# Minibinder variants against spore cortex-lytic protein

The target was the spore cortex-lytic protein from Eubacteriales.

Target sequence: MPTGTLIVQTRAARGALPVVGATVTVYCPDANGVLQPCITERTDMSGSTPPIQLETPSLENASPEAVPPFATYRVDIDHPDYRPVTVLDVAMFSDIPTTLPVVMVPPRSVDEQRKKLIINSAELGPTGSGVR

Starting binder sequence: SSEDENRKRSDEEALEIAKKLAEEHIRERGFEVLSLESYKVLYKSKKKMLFEFRYKVKDKKTGHEYYADIGVYAWRKAVKFNKVYLARFTRVNQ

Here is the predicted structure of the unmutated complex.
Amino acid sequence: MPTGTLIVQTRAARGALPVVGATVTVYCPDANGVLQPCITERTDMSGSTPPIQLETPSLENASPEAVPPFATYRVDIDHPDYRPVTVLDVAMFSDIPTTLPVVMVPPRSVDEQRKKLIINSAELGPTGSGVR
Amino acid sequence: SSEDENRKRSDEEALEIAKKLAEEHIRERGFEVLSLESYKVLYKSKKKMLFEFRYKVKDKKTGHEYYADIGVYAWRKAVKFNKVYLARFTRVNQ
């Protein structure tokens, strides 16, 4: 089964500082195709997870209409000092390392602390939100 | 070389098409493209290429400048299926 490698890299202060000890949860489809948490990692002193291996279709055998050359995953990032983030549509390609850069922001209020930011991987903004 | 050049685009042609898609994506988000700073070819084969672009861009509303890192998955023949799979904007003055 082909696999791709994901590294999640978390930063704060508009990208200037690593977020150490963030919990990163990858969601994978179960036997019924329902997304479930399947891999949990933590960011290190550089703000990066260890490499995460994820199943994905072979790049070599893909066709544009029938078999996409990648799998997409949901990735949740949590840290007590920042608003939680969900990144949708994280593309994984076989044999290619992918770094997912996420900028986290502190909540401005208790209410913001409860509300997660939901972002598409093709729309990562400077504040960690989709901005649009 | 192949017998049928019309079946696939060269590396240079695929690059130019992918750049146009990345720039369209940037403009759709309300940014003006200032320059292409660099790019990488992360993967290539006879049928497809994977690009990572870094642009300098300007937010049209605020005038703030950003780096836009854009990942594009590109087909050499079926270019209508090209896709932006990653886009991240980072303030230049941070």
């Amino acid at each position: 089964m082909p696999t791709g490698t994901l590294i999640v890299q978390t930063r704060a202060a508009r990208g200037a500082l690593p977020v150490v000890g963030a919990t990163v949860t990858v969601y994978c489809p179960d036997a019924n195709g329902v997304l479930q948490p399947c891999i949990t990692e933590r960011t290190d002193m550089s703000g990066s997870t260890p490499p995460i291996q994820l199943e994905t279709p072979s790049l070599e055998n893909a066709s544009p209409e029938a078999v996409p050359p990648f799998a997409t995953y949901r990735v949740d990032i949590d840290h007590p000092d920042y608003r939680p983030v969900t990144v949708l549509d994280v593309a994984m390609f076989s044999d290619i390392p992918t770094t997912l850069p996420v900028v986290m922001v502190p909540p401005r209020s208790v209410d913001e602390q409860r509300k997660k930011l939901i972002i598409n991987s093709a729309e990562l903004g400077p504040t960690g939100s989709g901005v649009r | 070389s192949s017998e049928d050049e019309n079946r696939k685009r060269s590396d240079e042609e695929a690059l130019e098409i992918a750049k146009k898609l990345a720039e369209e994506h940037i403009r759709e988000r309300g940014f003006e493209v200032l320059s292409l700073e660099s790019y990488k070819v992360l993967y290539k084969s006879k049928k497809k290429m994977l690009f990572e672009f870094r642009y300098k861009v300007k937010d049209k509303k605020t005038g703030h400048e950003y780096y836009a890192d854009i990942g594009v998955y590109a087909w050499r023949k079926a270019v209508k299926f090209n896709k932006v799979y990653l886009a991240r904007f980072t303030r230049v003055n941070q």

All structures and binding outcomes here were model predictions, and experiments might show something different.

1. Against the target, the Y73Q variant was predicted to perform worse than the baseline, the best design so far, which remained the starting binder. Y73, on the binder's third strand, had rested against target L59, P69 and F93. With glutamine, the complex could not be modelled reliably. A polar amide was probably a poor partner for these nonpolar side chains.

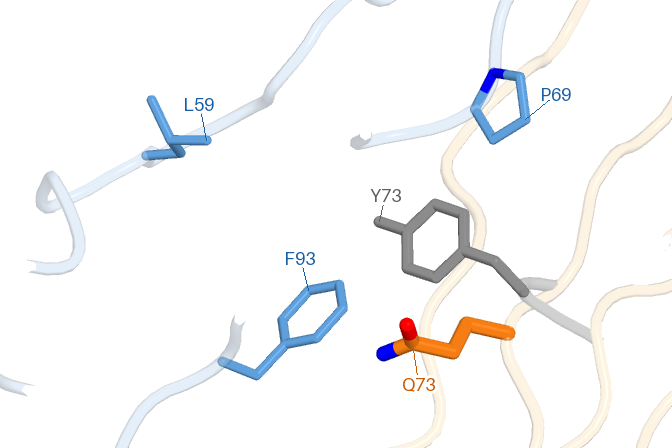
Y73Q near target L59, P69 and F93, with the old side chain gray, the new one orange and target residues blue. Here and below, any dashes link polar atoms that lie close in one sampled model; the discussion ignores those that don't recur across predictions.

2. Introducing Y85N brought a decline in predicted binding, and the edit was dropped. On the binder's fourth strand, Y85 had lain against target A91 and F93 while its backbone hydrogen-bonded to target S121. The asparagine variant had no dependable placement, so the cause was uncertain, but a short polar side chain was unlikely to cover the same hydrophobic surface.

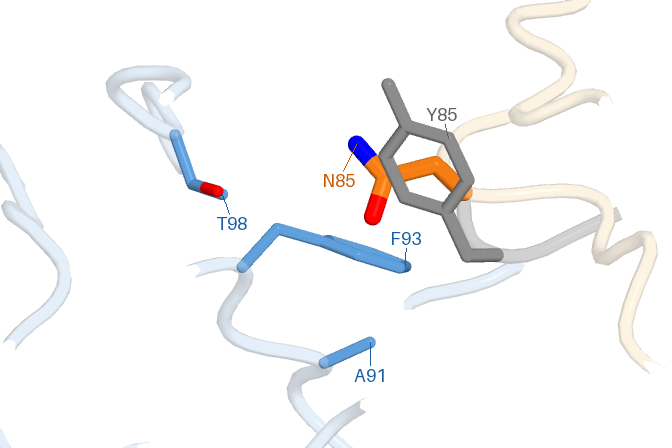
Y85N with target A91, F93 and T98.

3. With K48F, modelled binding improved, and this variant became the baseline. The lysine on the binder's second strand had touched target L59 and hydrogen-bonded to its backbone. Phenylalanine gave up that bond but reached both L59 and P69, a nonpolar pair that plausibly suited the ring. Next door, binder K47 gained hydrogen bonds to the backbone of target E60 and A62, while binder Y73 and K83 lost contact with target L59 and F70, respectively.

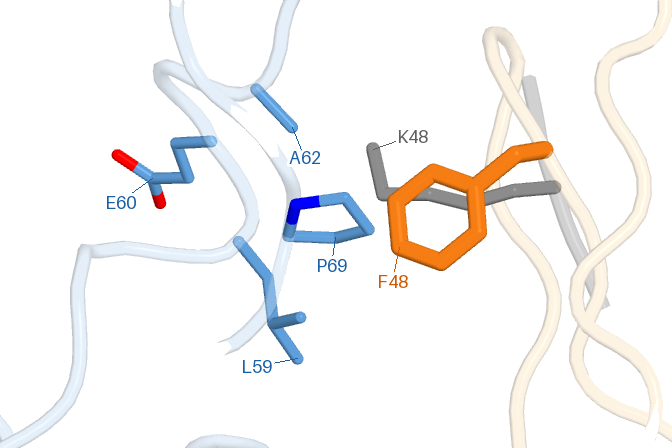
K48F beside target L59, E60, A62 and P69.

4. R88K made a better predicted binder and was carried forward. Arginine on the fourth strand had leaned on target P101 and L124. Lysine kept the P101 contact, let go of L124 and formed a hydrogen bond to the backbone of target T99. Since the charge was unchanged, the gain may have come from how the shorter side chain positioned its hydrogen-bond donor.

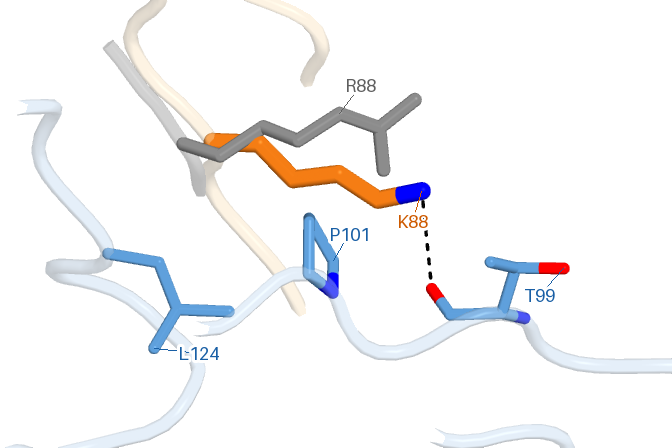
R88K with target T99, P101 and L124.

5. The L50Y variant was expected to associate with the target far less readily than the baseline and was set aside. Leucine on the second strand had contacted target F93, and tyrosine touched both F93 and I96. The added contact did not explain such a large loss, although the bulkier ring and its hydroxyl may have been hard to accommodate.

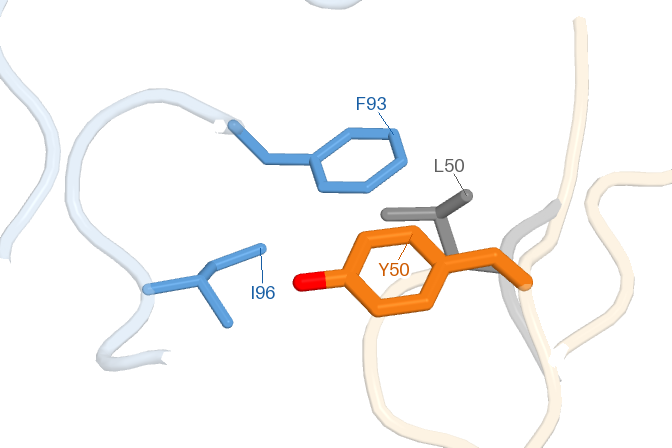
L50Y next to target F93 and I96.

6. Predicted affinity for the R91N variant went up, making it the new baseline. R91, in the loop after the binder's fourth strand, had sat close to target R14, putting two positive charges together. Neutral asparagine only grazed R14, so relief of repulsion was the likeliest benefit. R29, on the binder's helix, also picked up contacts with target V131 and R132.

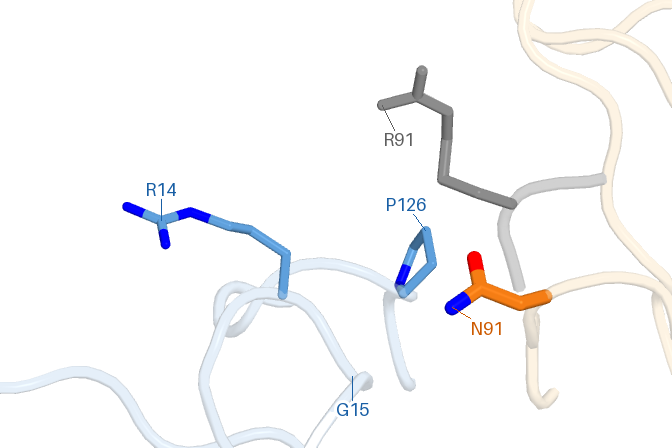
R91N near target R14, G15 and P126.

7. The A87R variant performed far worse than the baseline in the predictions and was not kept. A87, on the fourth strand, had made backbone-to-backbone hydrogen bonds with target S121 and L124 and nestled against A122. Arginine instead bonded to the backbone of target A122, E123 and L124 and touched E123. Nearby contacts shifted too, with binder F31 moving from target V131 to P126. The long side chain probably disrupted a close backbone pairing that alanine had allowed.

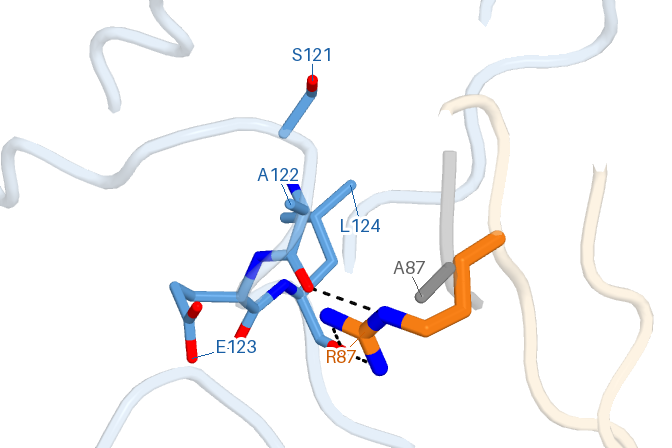
A87R alongside target S121, A122, E123 and L124.

8. Introducing F89L led to a steep decline in computed binding, so the baseline stood. F89, on the fourth strand, had paired its backbone with target L124 and set its ring against target P126 and V131. Leucine lost that hydrogen bond and touched target L124, G125 and S129 instead. Binder R29 and F31 also left target V131 for L124, suggesting that the ring had helped hold this target loop in position.

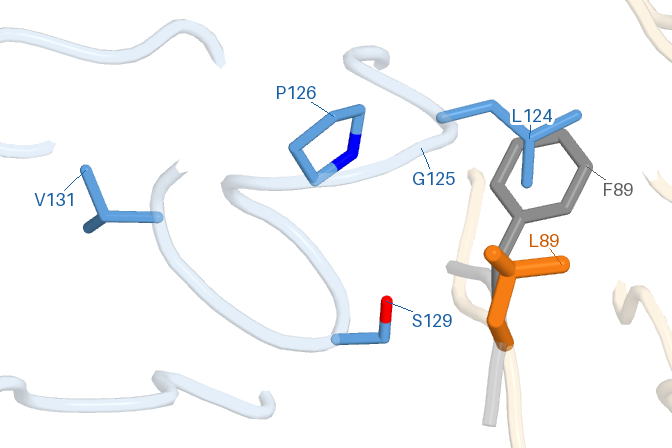
F89L among target L124, G125, P126, S129 and V131.

9. For L86M, the consequence was weaker predicted binding, and leucine stayed. This fourth-strand residue had rested on target S121, whereas methionine only brushed S121 and A122. The hydrogen bond from binder K88 to target T99 also disappeared. The branched leucine may have seated this part of the strand better than the more flexible methionine.

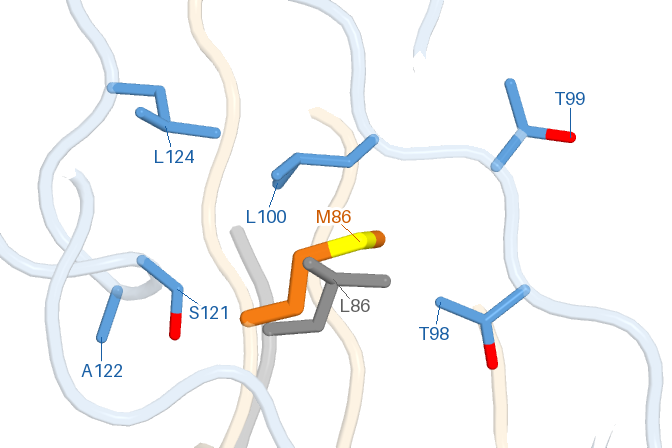
L86M with target T98, T99, L100, S121, A122 and L124.

10. L50K gave a far worse predicted binder and was discarded. Lysine preserved the leucine's contact with target F93 and added a salt bridge to target D95, while binder R29 lost target V131. The new ion pair probably could not repay the cost of placing a charge beside a hydrophobic patch. Together with L50Y, this pointed to a preference for a moderately sized, wholly nonpolar side chain.

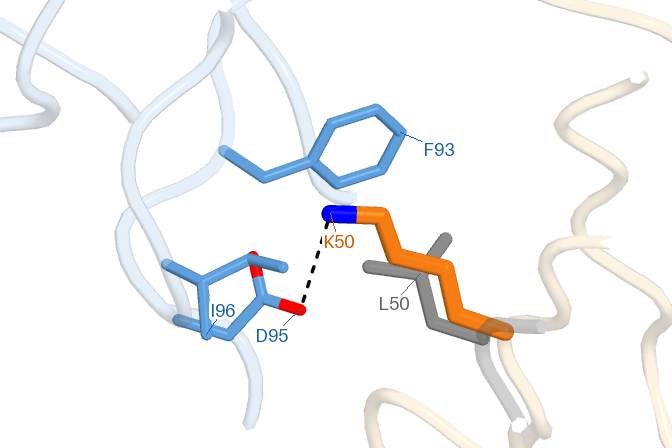
L50K beside target F93, D95 and I96.

11. The F89H variant was modelled as associating much less readily than the baseline, and phenylalanine was retained. Histidine contacted target L124 and G125 and hydrogen-bonded to the G125 backbone, but gave up the backbone pairing with L124 and the contacts with P126 and V131. As with F89L, binder R29 and F31 shifted onto target L124. A smaller, more polar ring apparently could not support the same loop arrangement.

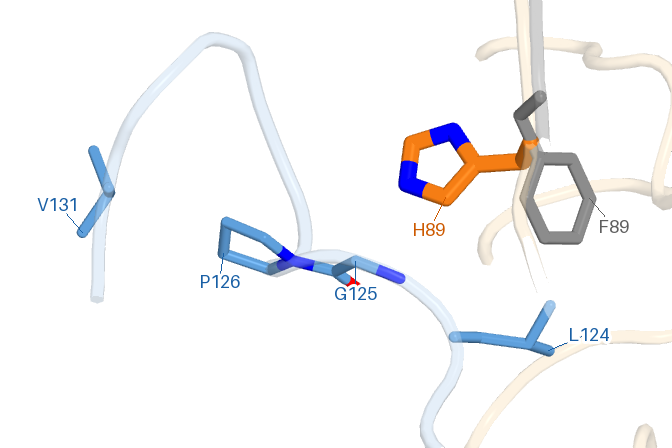
F89H near target L124, G125, P126 and V131.

12. Predicted affinity for the A87K variant went down sharply, leaving the baseline unchanged. No trustworthy bound arrangement emerged, so the fate of the alanine's backbone bonds to target S121 and L124 was unknown. The result echoed A87R and suggested that a long, positively charged side chain did not fit where the two backbones met.

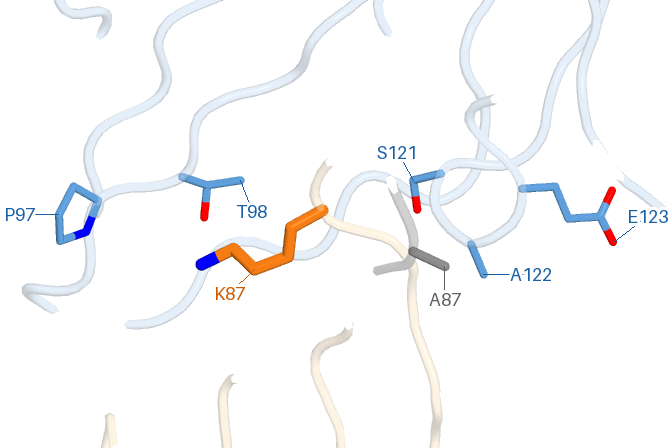
The A87K variant laid onto the earlier design's pose, with target P97, T98, S121, A122 and E123.

13. Against the target, the Y43F variant was predicted to perform on par with the baseline, which kept its tyrosine. At this position on the binder's first strand, either ring lay against target L59. The hydroxyl, the only difference between them, therefore seemed to contribute little.

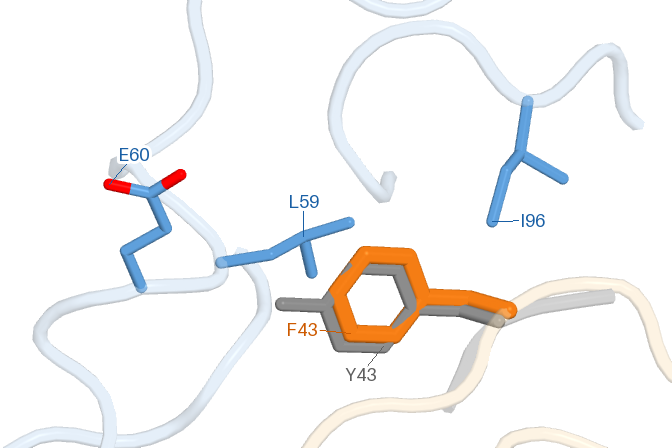
Y43F with target L59, E60 and I96.

14. Introducing W75F produced a decline in modelled binding, and the edit was not adopted. Tryptophan on the third strand had spanned target A62, S63, P64 and P69, while phenylalanine reached only S63 and P64. Binder K47 also lost its hydrogen bond to the backbone of target E60. The broader indole ring appeared better suited to bridging the two prolines of this target loop.

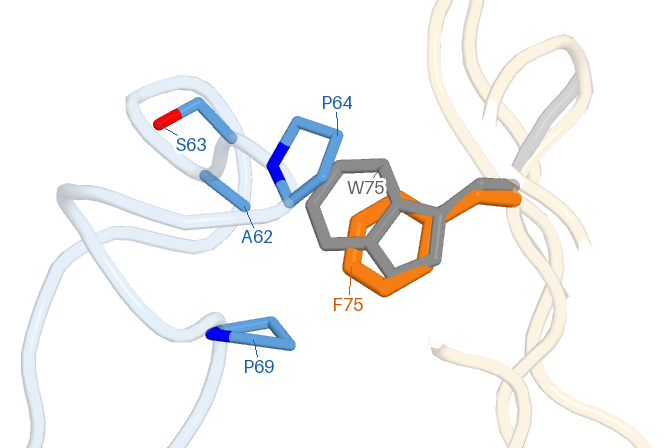
W75F alongside target A62, S63, P64 and P69.

15. With K88N, predicted binding worsened, so lysine remained. In the current baseline, K88 had hydrogen-bonded to the backbone of target T99 and touched both P101 and L124. Asparagine kept only P101, probably because it was too short to reach the others. Farther away, binder R29 lost its salt bridge with target E123 and its contacts with V131 and R132, which may have added to the cost.

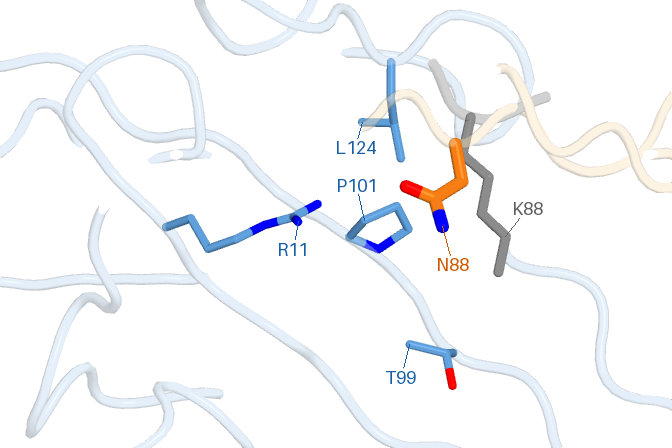
K88N near target R11, T99, P101 and L124.

16. Y73L yielded a better predicted binder and joined the baseline. By this stage the third-strand tyrosine touched only target F70. Leucine contacted both P69 and F70, and binder K83 regained its contact with target F70. Read alongside Y73Q, this suggested that the position needed hydrophobic character but no aromatic ring, and that a compact side chain fitted better in this background.

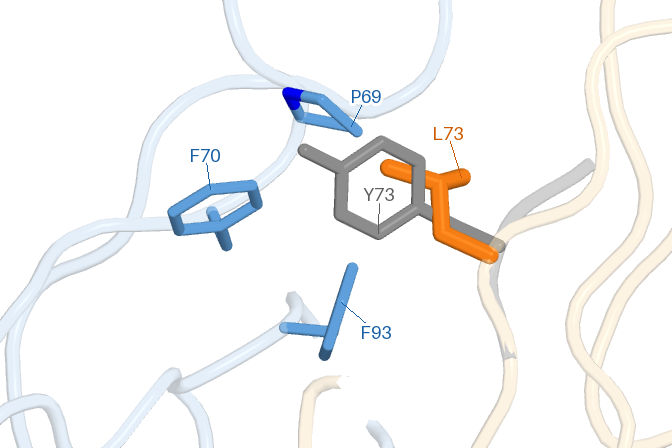
Y73L with target P69, F70 and F93.

The best design overall carried K48F, Y73L, R88K and R91N. It was predicted to bind far better than the starting binder, and its interface was modelled with confidence.

Final binder sequence: SSEDENRKRSDEEALEIAKKLAEEHIRERGFEVLSLESYKVLYKSKKFMLFEFRYKVKDKKTGHEYYADIGVLAWRKAVKFNKVYLAKFTNVNQ

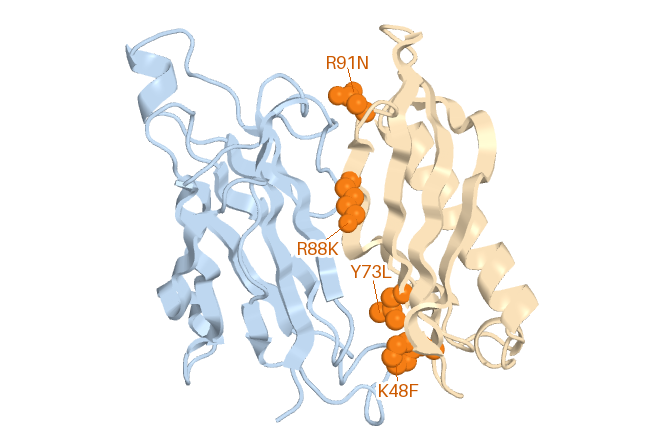
The whole final complex, with the target pale blue, the binder pale orange and the side chains changed by K48F, Y73L, R88K and R91N as orange spheres.

The predictions favored a binder that paired its fourth strand with the target backbone at S121 and L124. That pairing fared best with a small alanine at binder position 87, leucine at 86, and phenylalanine at 89 against target P126 and V131. Lysine was preferred at binder position 88, where it reached the backbone of target T99. Neutral asparagine was preferred at 91, and in the final model it hydrogen-bonded to the backbone of target R14.

They also favored nonpolar cover, sized to each site, across target L59, P64, P69, F70 and F93. On the binder, this meant aromatic rings at 48 and 85, the full tryptophan at 75, and leucines at 50 and 73, with either tyrosine or phenylalanine acceptable at 43. The binder choices to avoid were long, charged residues at 87, smaller replacements at 75 and 89, polar amides at 73 and 85, tyrosine or lysine at 50, and a positive charge at 91 facing target R14.